The target is a host cell surface-exposed lipoprotein from Bacillales.

Target sequence: MKVPDSHYPKVLTWWGSGTFFTNSTVSQKQAVAMAEQYLSFMAFSKSGLIDQLEFEGFSTEDATYGVENISVDWQEQAVTKAEEYLDFMAFSRQGLIDQLVFEGFSKEHAAYAASQVGL

Starting binder sequence: DEEEVEILKRVVEREIEKIKKVFDSPEAQKVIEDLQKQLEEAKSPREALSVEKLMIAIVFAFQEAKREKQ

Predicted complex (target, then binder):
Amino acid sequence: MKVPDSHYPKVLTWWGSGTFFTNSTVSQKQAVAMAEQYLSFMAFSKSGLIDQLEFEGFSTEDATYGVENISVDWQEQAVTKAEEYLDFMAFSRQGLIDQLVFEGFSKEHAAYAASQVGL
Amino acid sequence: DEEEVEILKRVVEREIEKIKKVFDSPEAQKVIEDLQKQLEEAKSPREALSVEKLMIAIVFAFQEAKREKQ
Repeated sequence: MKVPDSHYPKVLTWWGSGTFFTNSTVSQKQAVAMAEQYLSFMAFSKSGLIDQLEFEGFSTEDATYGVENISVDWQEQAVTKAEEYLDFMAFSRQGLIDQLVFEGFSKEHAAYAASQVGL
Repeated sequence: DEEEVEILKRVVEREIEKIKKVFDSPEAQKVIEDLQKQLEEAKSPREALSVEKLMIAIVFAFQEAKREKQ
């Protein structure tokens, strides 16, 4: 959680909320925002994005919340990632599936993605 | 922009740490450490993406070697 040192809201952040279990709530909102930010730059598997948020310092609970509370078609993410890979280098069908599974996509989503890109 | 570079470098950094745990031979470790050095030196989104592309090619090669053992 990053708050600018030079600017604190007059409404007293934690203290304005009252009865919430506030750290989880604020952190969960930040996890959602950060998940959306990462997806704006590239495709991710669901587990890969959770792992990325954990790398950024979120707890497993908050990272999972962030990723589960965005509207994402994870099968289509696999297709997008497959397209990114084929922009970079050639793959056999199995090679692409293995690469996608390494990135955390399910075998089912990886197979679907390979078929969608013509492999 | 500088935010884009930092975001990309954070993504690639995590991916490198992941492959470091999966591919633990001395040869793999040397290649992976080289990737980490190149990432630290990256100053643009293009440079960070170049490191990611090299990493993807290396992962592909390691996975091919793994399949040949089986």

All structures and effects described here are computational predictions, assessed at the binding interface rather than measured.

## Mutant 1: R10S

Does R10S improve the binder's complementarity with the target?

Prediction: Yes, modelled binding improves. In helix 1, binder Arg10 lies against target Phe55 and Glu56, forming a salt bridge with Glu56 and a backbone hydrogen bond with Gln52. Ser10 instead hydrogen-bonds to target Tyr38, Gln52 and Glu56, suggesting that a small hydroxyl group fits this polar spot better. This mutant becomes the parent sequence, the best so far and the basis for the next mutation.

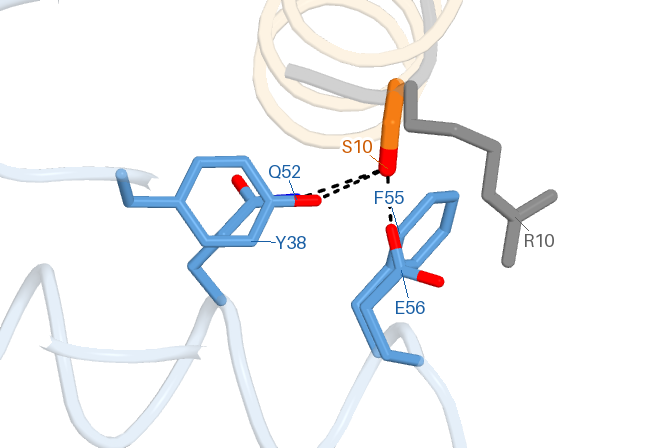
R10S near target Tyr38, Gln52, Phe55 and Glu56, with the old side chain gray, the new one orange and target residues blue. In every panel, a dashed line is a polar contact in that particular model; the text goes by what most predictions agree on, which may be fewer bonds.

## Mutant 2: E3Y and I56L

Does the E3Y/I56L mutant lose affinity for the target?

Prediction: Yes, computed affinity falls. Binder Tyr3 keeps glutamate's contacts with target Gln37 and Phe41 and adds packing against Gln37. In helix 3, Leu56 reaches beyond target Tyr85 and Phe88 to Met89, Phe91 and Gln99, while binder Gln63 loses its hydrogen bond to the target's Asp98 backbone. Broader contact need not mean better fit, though neither mutation can be blamed alone. Both are dropped.

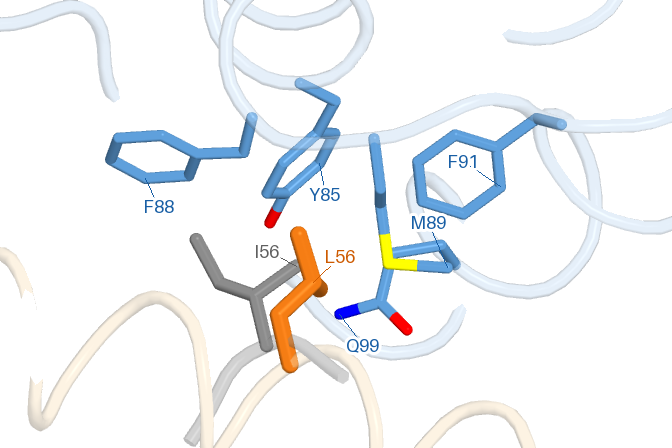
I56L with target Tyr85, Phe88, Met89, Phe91 and Gln99.

## Mutant 3: I19M and I56V

Does the I19M/I56V mutant show enhanced affinity over the parent sequence?

Prediction: Yes, expected affinity is enhanced. Binder Met19 touches target Phe102, as isoleucine did. The smaller Val56 stays against target Tyr85 and Phe88, and both it and binder Phe60 gain backbone hydrogen bonds with target Gln99. Less bulk may let helix 3 settle closer, although the mutations are not tested separately. Both join the parent sequence.

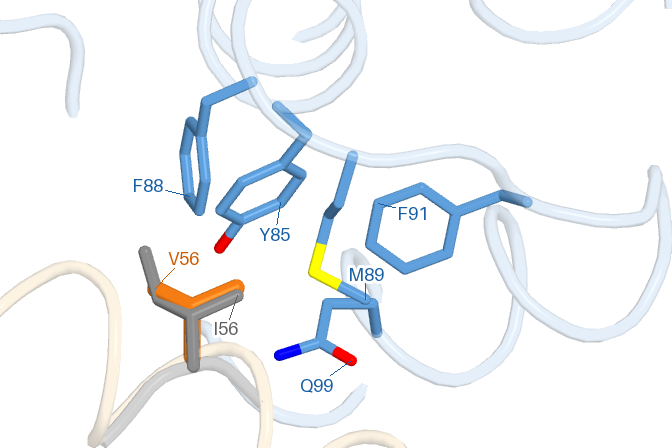
I56V with target Tyr85, Phe88, Met89, Phe91 and Gln99.

## Mutant 4: V59S and R67K

Would V59S with R67K disrupt binding to the target?

Prediction: No, modelled binding looks undisturbed. Binder Val59 rests on target Gln99 and Phe102, whereas Ser59 only grazes Phe102. Lys67 preserves arginine's salt bridge to target Asp98 but leaves Gln94. Three backbone hydrogen bonds disappear, perhaps partly offset by a new bond from binder Gln63 to target Gln99. Neither mutation is kept.

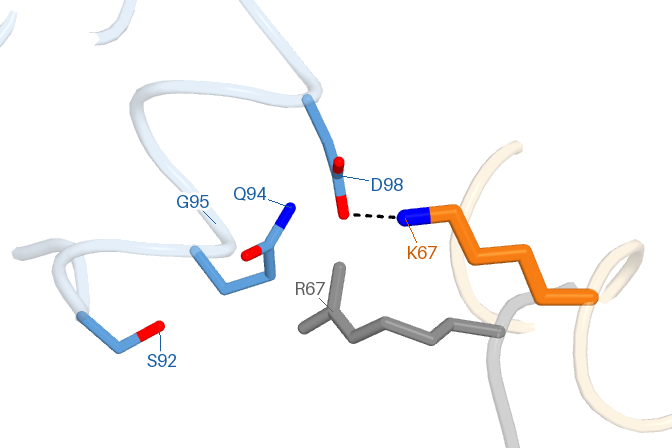
R67K with target Gln94, Gly95 and Asp98.

## Mutant 5: E4Q

Does E4Q improve complementarity at the interface?

Prediction: No, computed binding is essentially unchanged. Glutamate and glutamine at binder position 4 both lean on target Phe41, so the charge seems unimportant here. Glu4 stays.

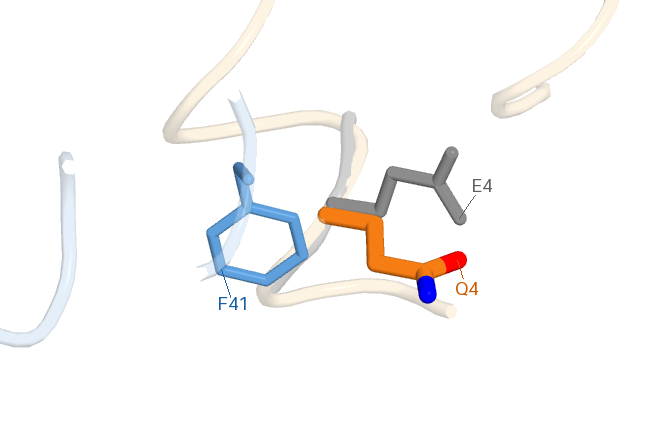
E4Q beside target Phe41.

## Mutant 6: I7E and A57S

Does the I7E/A57S mutant lose affinity for the target?

Prediction: Yes, expected affinity drops sharply. Binder Ile7 nestles against target Gln37, Tyr38 and Phe41, while Ala57 just brushes Met89. The mutant cannot be placed reliably on the target, so its contacts are unknown. Forcing a charge into an aromatic patch is the likelier cause, but A57S may contribute. Both are discarded.

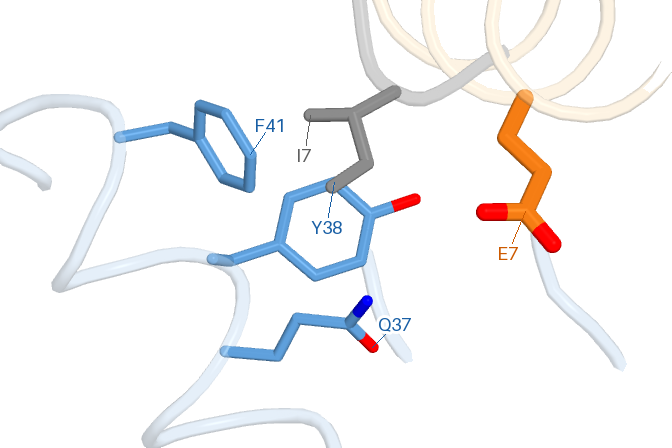
I7E, laid onto the parent sequence's pose, with target Gln37, Tyr38 and Phe41.

## Mutant 7: K18R and V59Q

Does the K18R/V59Q mutant bind more tightly than the parent sequence?

Prediction: No, modelled affinity is comparable. Like lysine, binder Arg18 lies on target Phe102 and hydrogen-bonds to its backbone, and it adds a salt bridge to Glu103. Gln59 keeps valine's Phe102 contact and hydrogen-bonds to target Gln99. Three backbone hydrogen bonds from helix 3 are lost, possibly cancelling these gains. The parent sequence stands.

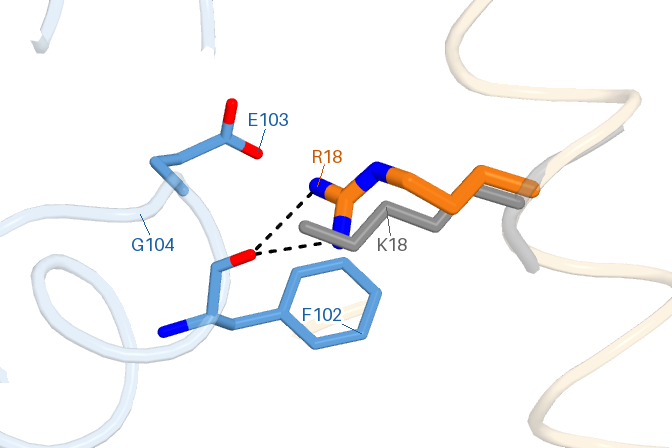
K18R with target Phe102, Glu103 and Gly104.

## Mutant 8: E4V and E15K

Would E4V with E15K disrupt binding?

Prediction: No, computed binding holds steady. Binder Val4 retains the contact with target Phe41. Glu15 sits near the like-charged target Glu103, and Lys15 turns this into a salt bridge but approaches the positive target Lys81. One repulsion seems to replace another. Neither mutation is carried forward.

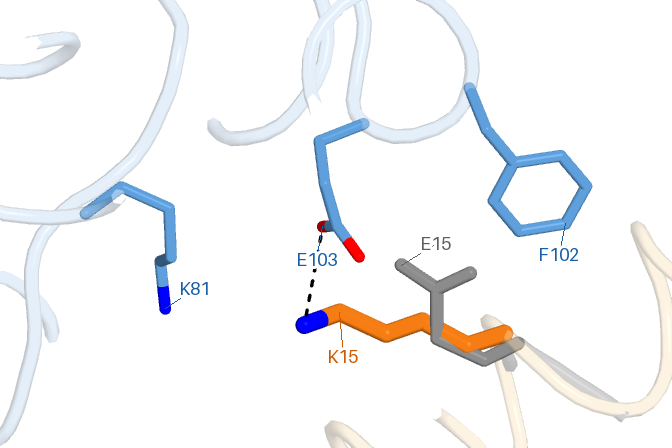
E15K with target Lys81, Phe102 and Glu103.

## Mutant 9: R14E and E17I

Do R14E and E17I improve the fit to the target?

Prediction: No, expected binding stays about the same. Binder Arg14 lies across target Asp51, Gln52 and Phe55, hydrogen-bonding to Gln52. Glu14 loses that bond and brings negative charge near Asp51. Ile17 presses against Phe55, which glutamate scarcely reaches, and this may compensate. The parent sequence is retained.

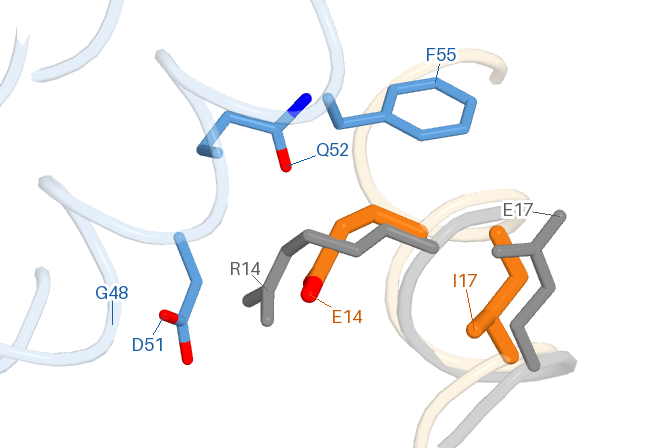
R14E and E17I with target Asp51, Gln52 and Phe55.

## Mutant 10: E6R and Q63L

Does the E6R/Q63L mutant lose affinity for the target?

Prediction: No, it gains modelled affinity. Binder Glu6 has no stable target contact, whereas Arg6 forms a salt bridge with target Glu56. Leu63 trades glutamine's hydrogen bond to the Asp98 backbone for packing against target Asp98 and Phe102. Either the charge pair or the added nonpolar contact could explain the gain. Both mutations enter the parent sequence.

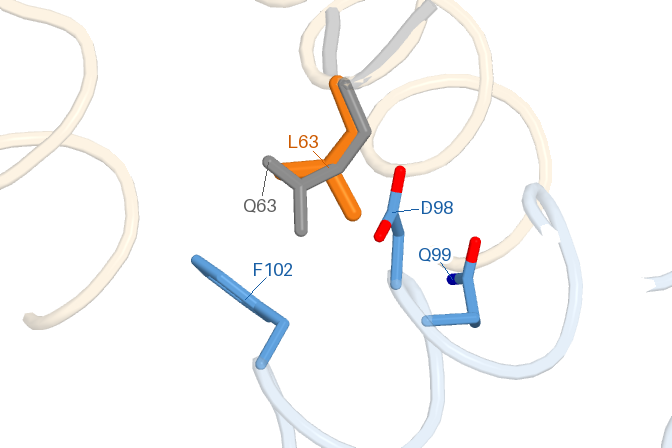
Q63L with target Asp98, Gln99 and Phe102.

## Mutant 11: V59N and K69A

Does the V59N/K69A mutant show enhanced affinity over the parent sequence?

Prediction: No, computed affinity is similar. Binder Asn59 keeps valine's contact with target Phe102 and hydrogen-bonds to Gln99, but Val56 loses its backbone bond to that same residue, apparently an even exchange. Neither lysine nor alanine at binder position 69 steadily touches the target. Both mutations are set aside.

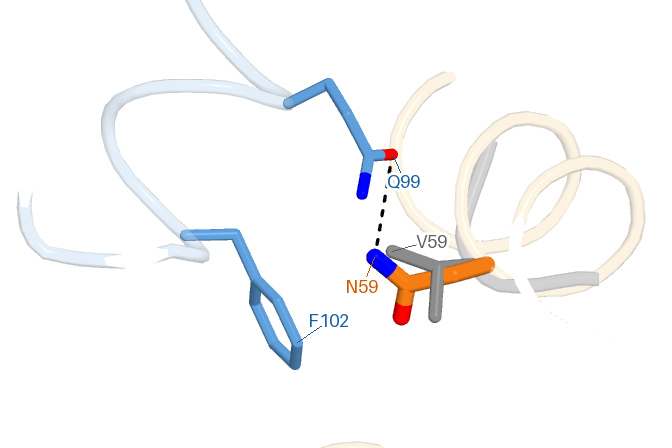
V59N with target Gln99 and Phe102.

## Mutant 12: R14F and A57I

Would R14F with A57I disrupt binding?

Prediction: No, expected binding is maintained. Binder Phe14 covers target Asp51, Gln52 and Phe55 as arginine does, without the hydrogen bond to Gln52. Ile57 meets target Phe88 and Met89, where alanine only skims Met89. The extra packing may merely balance the lost bond. The parent sequence stays.

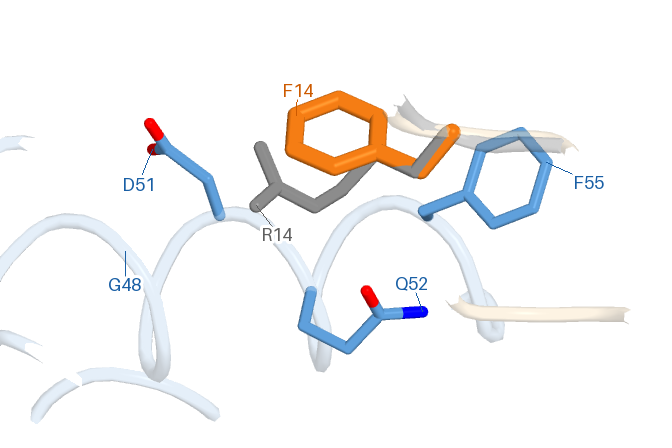
R14F with target Asp51, Gln52 and Phe55.

## Mutant 13: E3K and M19F

Do E3K and M19F improve complementarity?

Prediction: No, modelled binding is about level. Binder Lys3 gives up glutamate's hydrogen bond to target Gln37 and its contact with Phe41. Phe19, like Met19 in the current parent sequence, hardly reaches target Phe102, and binder Phe23 loses contact with that ring. These contacts appear dispensable. Neither mutation is adopted.

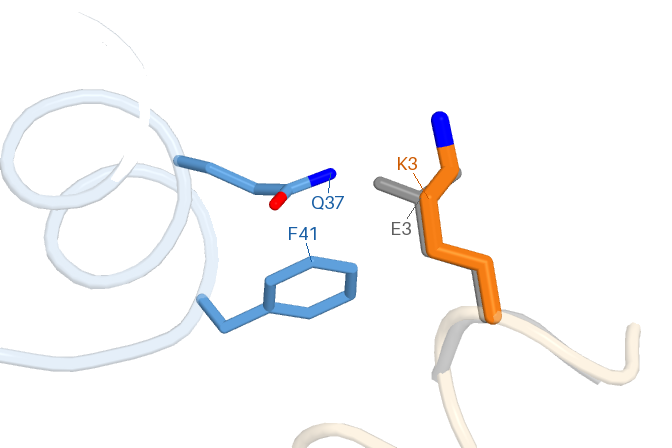
E3K with target Gln37 and Phe41.

## Mutant 14: R14V and V59F

Does the R14V/V59F mutant lose affinity?

Prediction: Yes, computed affinity falls steeply. Binder Val14 still touches target Gln52 and Phe55 but loses the Asp51 contact and the Gln52 hydrogen bond. Phe59 meets target Gln99 as well as Phe102, while binder Ser10 and Val56 lose their hydrogen bonds to target Glu56 and Gln99, respectively. Since serine, glutamine and asparagine are tolerated at 59, the ring may crowd the site. Valine may also be too short at 14, and the two effects cannot be separated. Both are dropped.

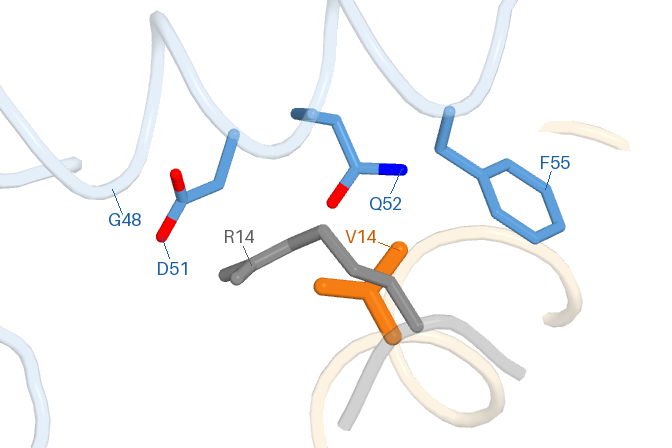
R14V with target Asp51, Gln52 and Phe55.

## Mutant 15: L63D

Does L63D enhance affinity over the parent sequence?

Prediction: No, expected affinity is greatly diminished. Binder Leu63 packs against target Asp98 and Phe102. Asp63 loses both contacts and places a negative charge beside Asp98. With only one mutation, this position is responsible, probably through both repulsion and lost packing. Leu63 stays.

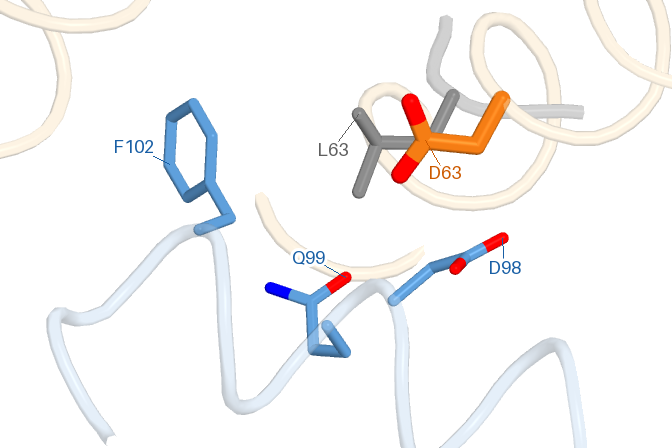
L63D with target Asp98, Gln99 and Phe102.

## Mutant 16: K53Y

Would K53Y disrupt binding?

Prediction: No, modelled binding is preserved. Binder Lys53 and Tyr53 both rest on target Phe88, suggesting that lysine's hydrocarbon stem serves as well as a ring. Lys53 is kept.

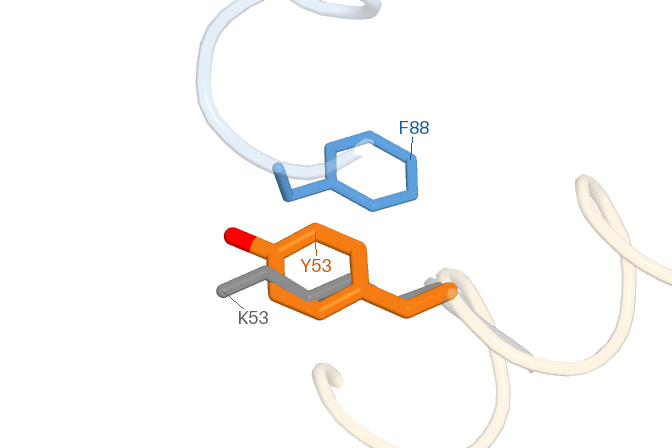
K53Y beside target Phe88.

## Mutant 17: E13D and K18V

Do E13D and K18V improve complementarity?

Prediction: No, computed binding barely shifts. Binder Asp13 keeps glutamate's contact with target Phe55. Val18 stays against target Phe102 but loses lysine's hydrogen bond to its backbone, so that bond seems optional. Neither mutation is kept.

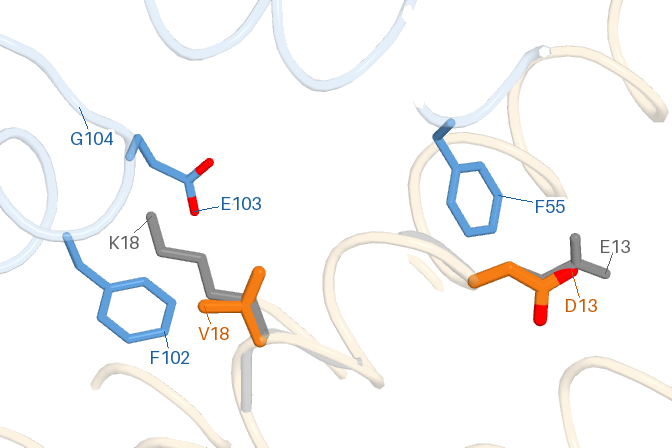
K18V and E13D with target Phe55, Phe102 and Glu103.

## The overall best design

Mutant 10 is the best design, carrying E6R, R10S, I19M, I56V and Q63L. Its interface is confidently modelled, and it is predicted to bind far better than the starting binder.

Final binder sequence: DEEEVRILKSVVEREIEKMKKVFDSPEAQKVIEDLQKQLEEAKSPREALSVEKLMVAIVFAFLEAKREKQ

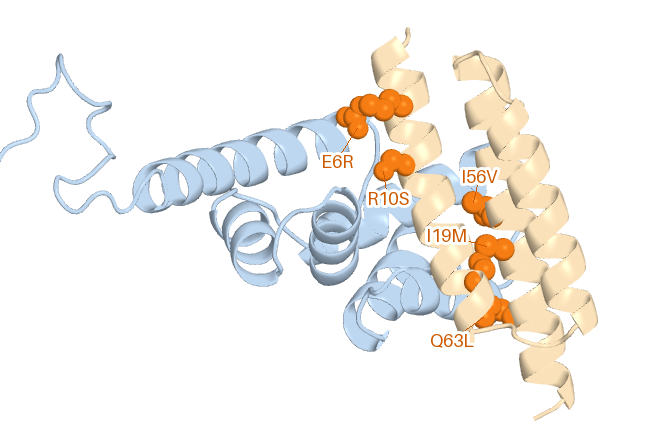
The final complex, with the target pale blue, the binder pale orange and side chains that differ from the start shown as orange spheres.

## What this target wants

Along binder helix 1, the predictions favor nonpolar Ile7 and Val11 against the target patch of Tyr38, Phe41 and Met42. They also favor a small hydrogen-bonding serine at binder position 10, facing target Tyr38, Gln52 and Glu56. Arg6 supplies a positive partner for that glutamate, and Arg14 spans target Asp51, Gln52 and Phe55.

Along helix 3, they favor compact Val56 against target Tyr85 and Phe88, and Leu63 against Asp98 and Phe102, though each arrives with a second mutation. Binder Phe60 covers target Met89 and Phe91, and position 67 offers Asp98 a positive charge. Binder positions 3, 4, 13, 15, 18 and 53 tolerate some variation, as does 59 with nonaromatic side chains.

The predictions argue most clearly against aspartate at binder position 63. They also warn against the pairs I7E/A57S and R14V/V59F and, less strongly, E3Y/I56L. Added contacts alone do not reliably raise predicted affinity, and the favored side chains appear to be those that match the size and charge of their sites.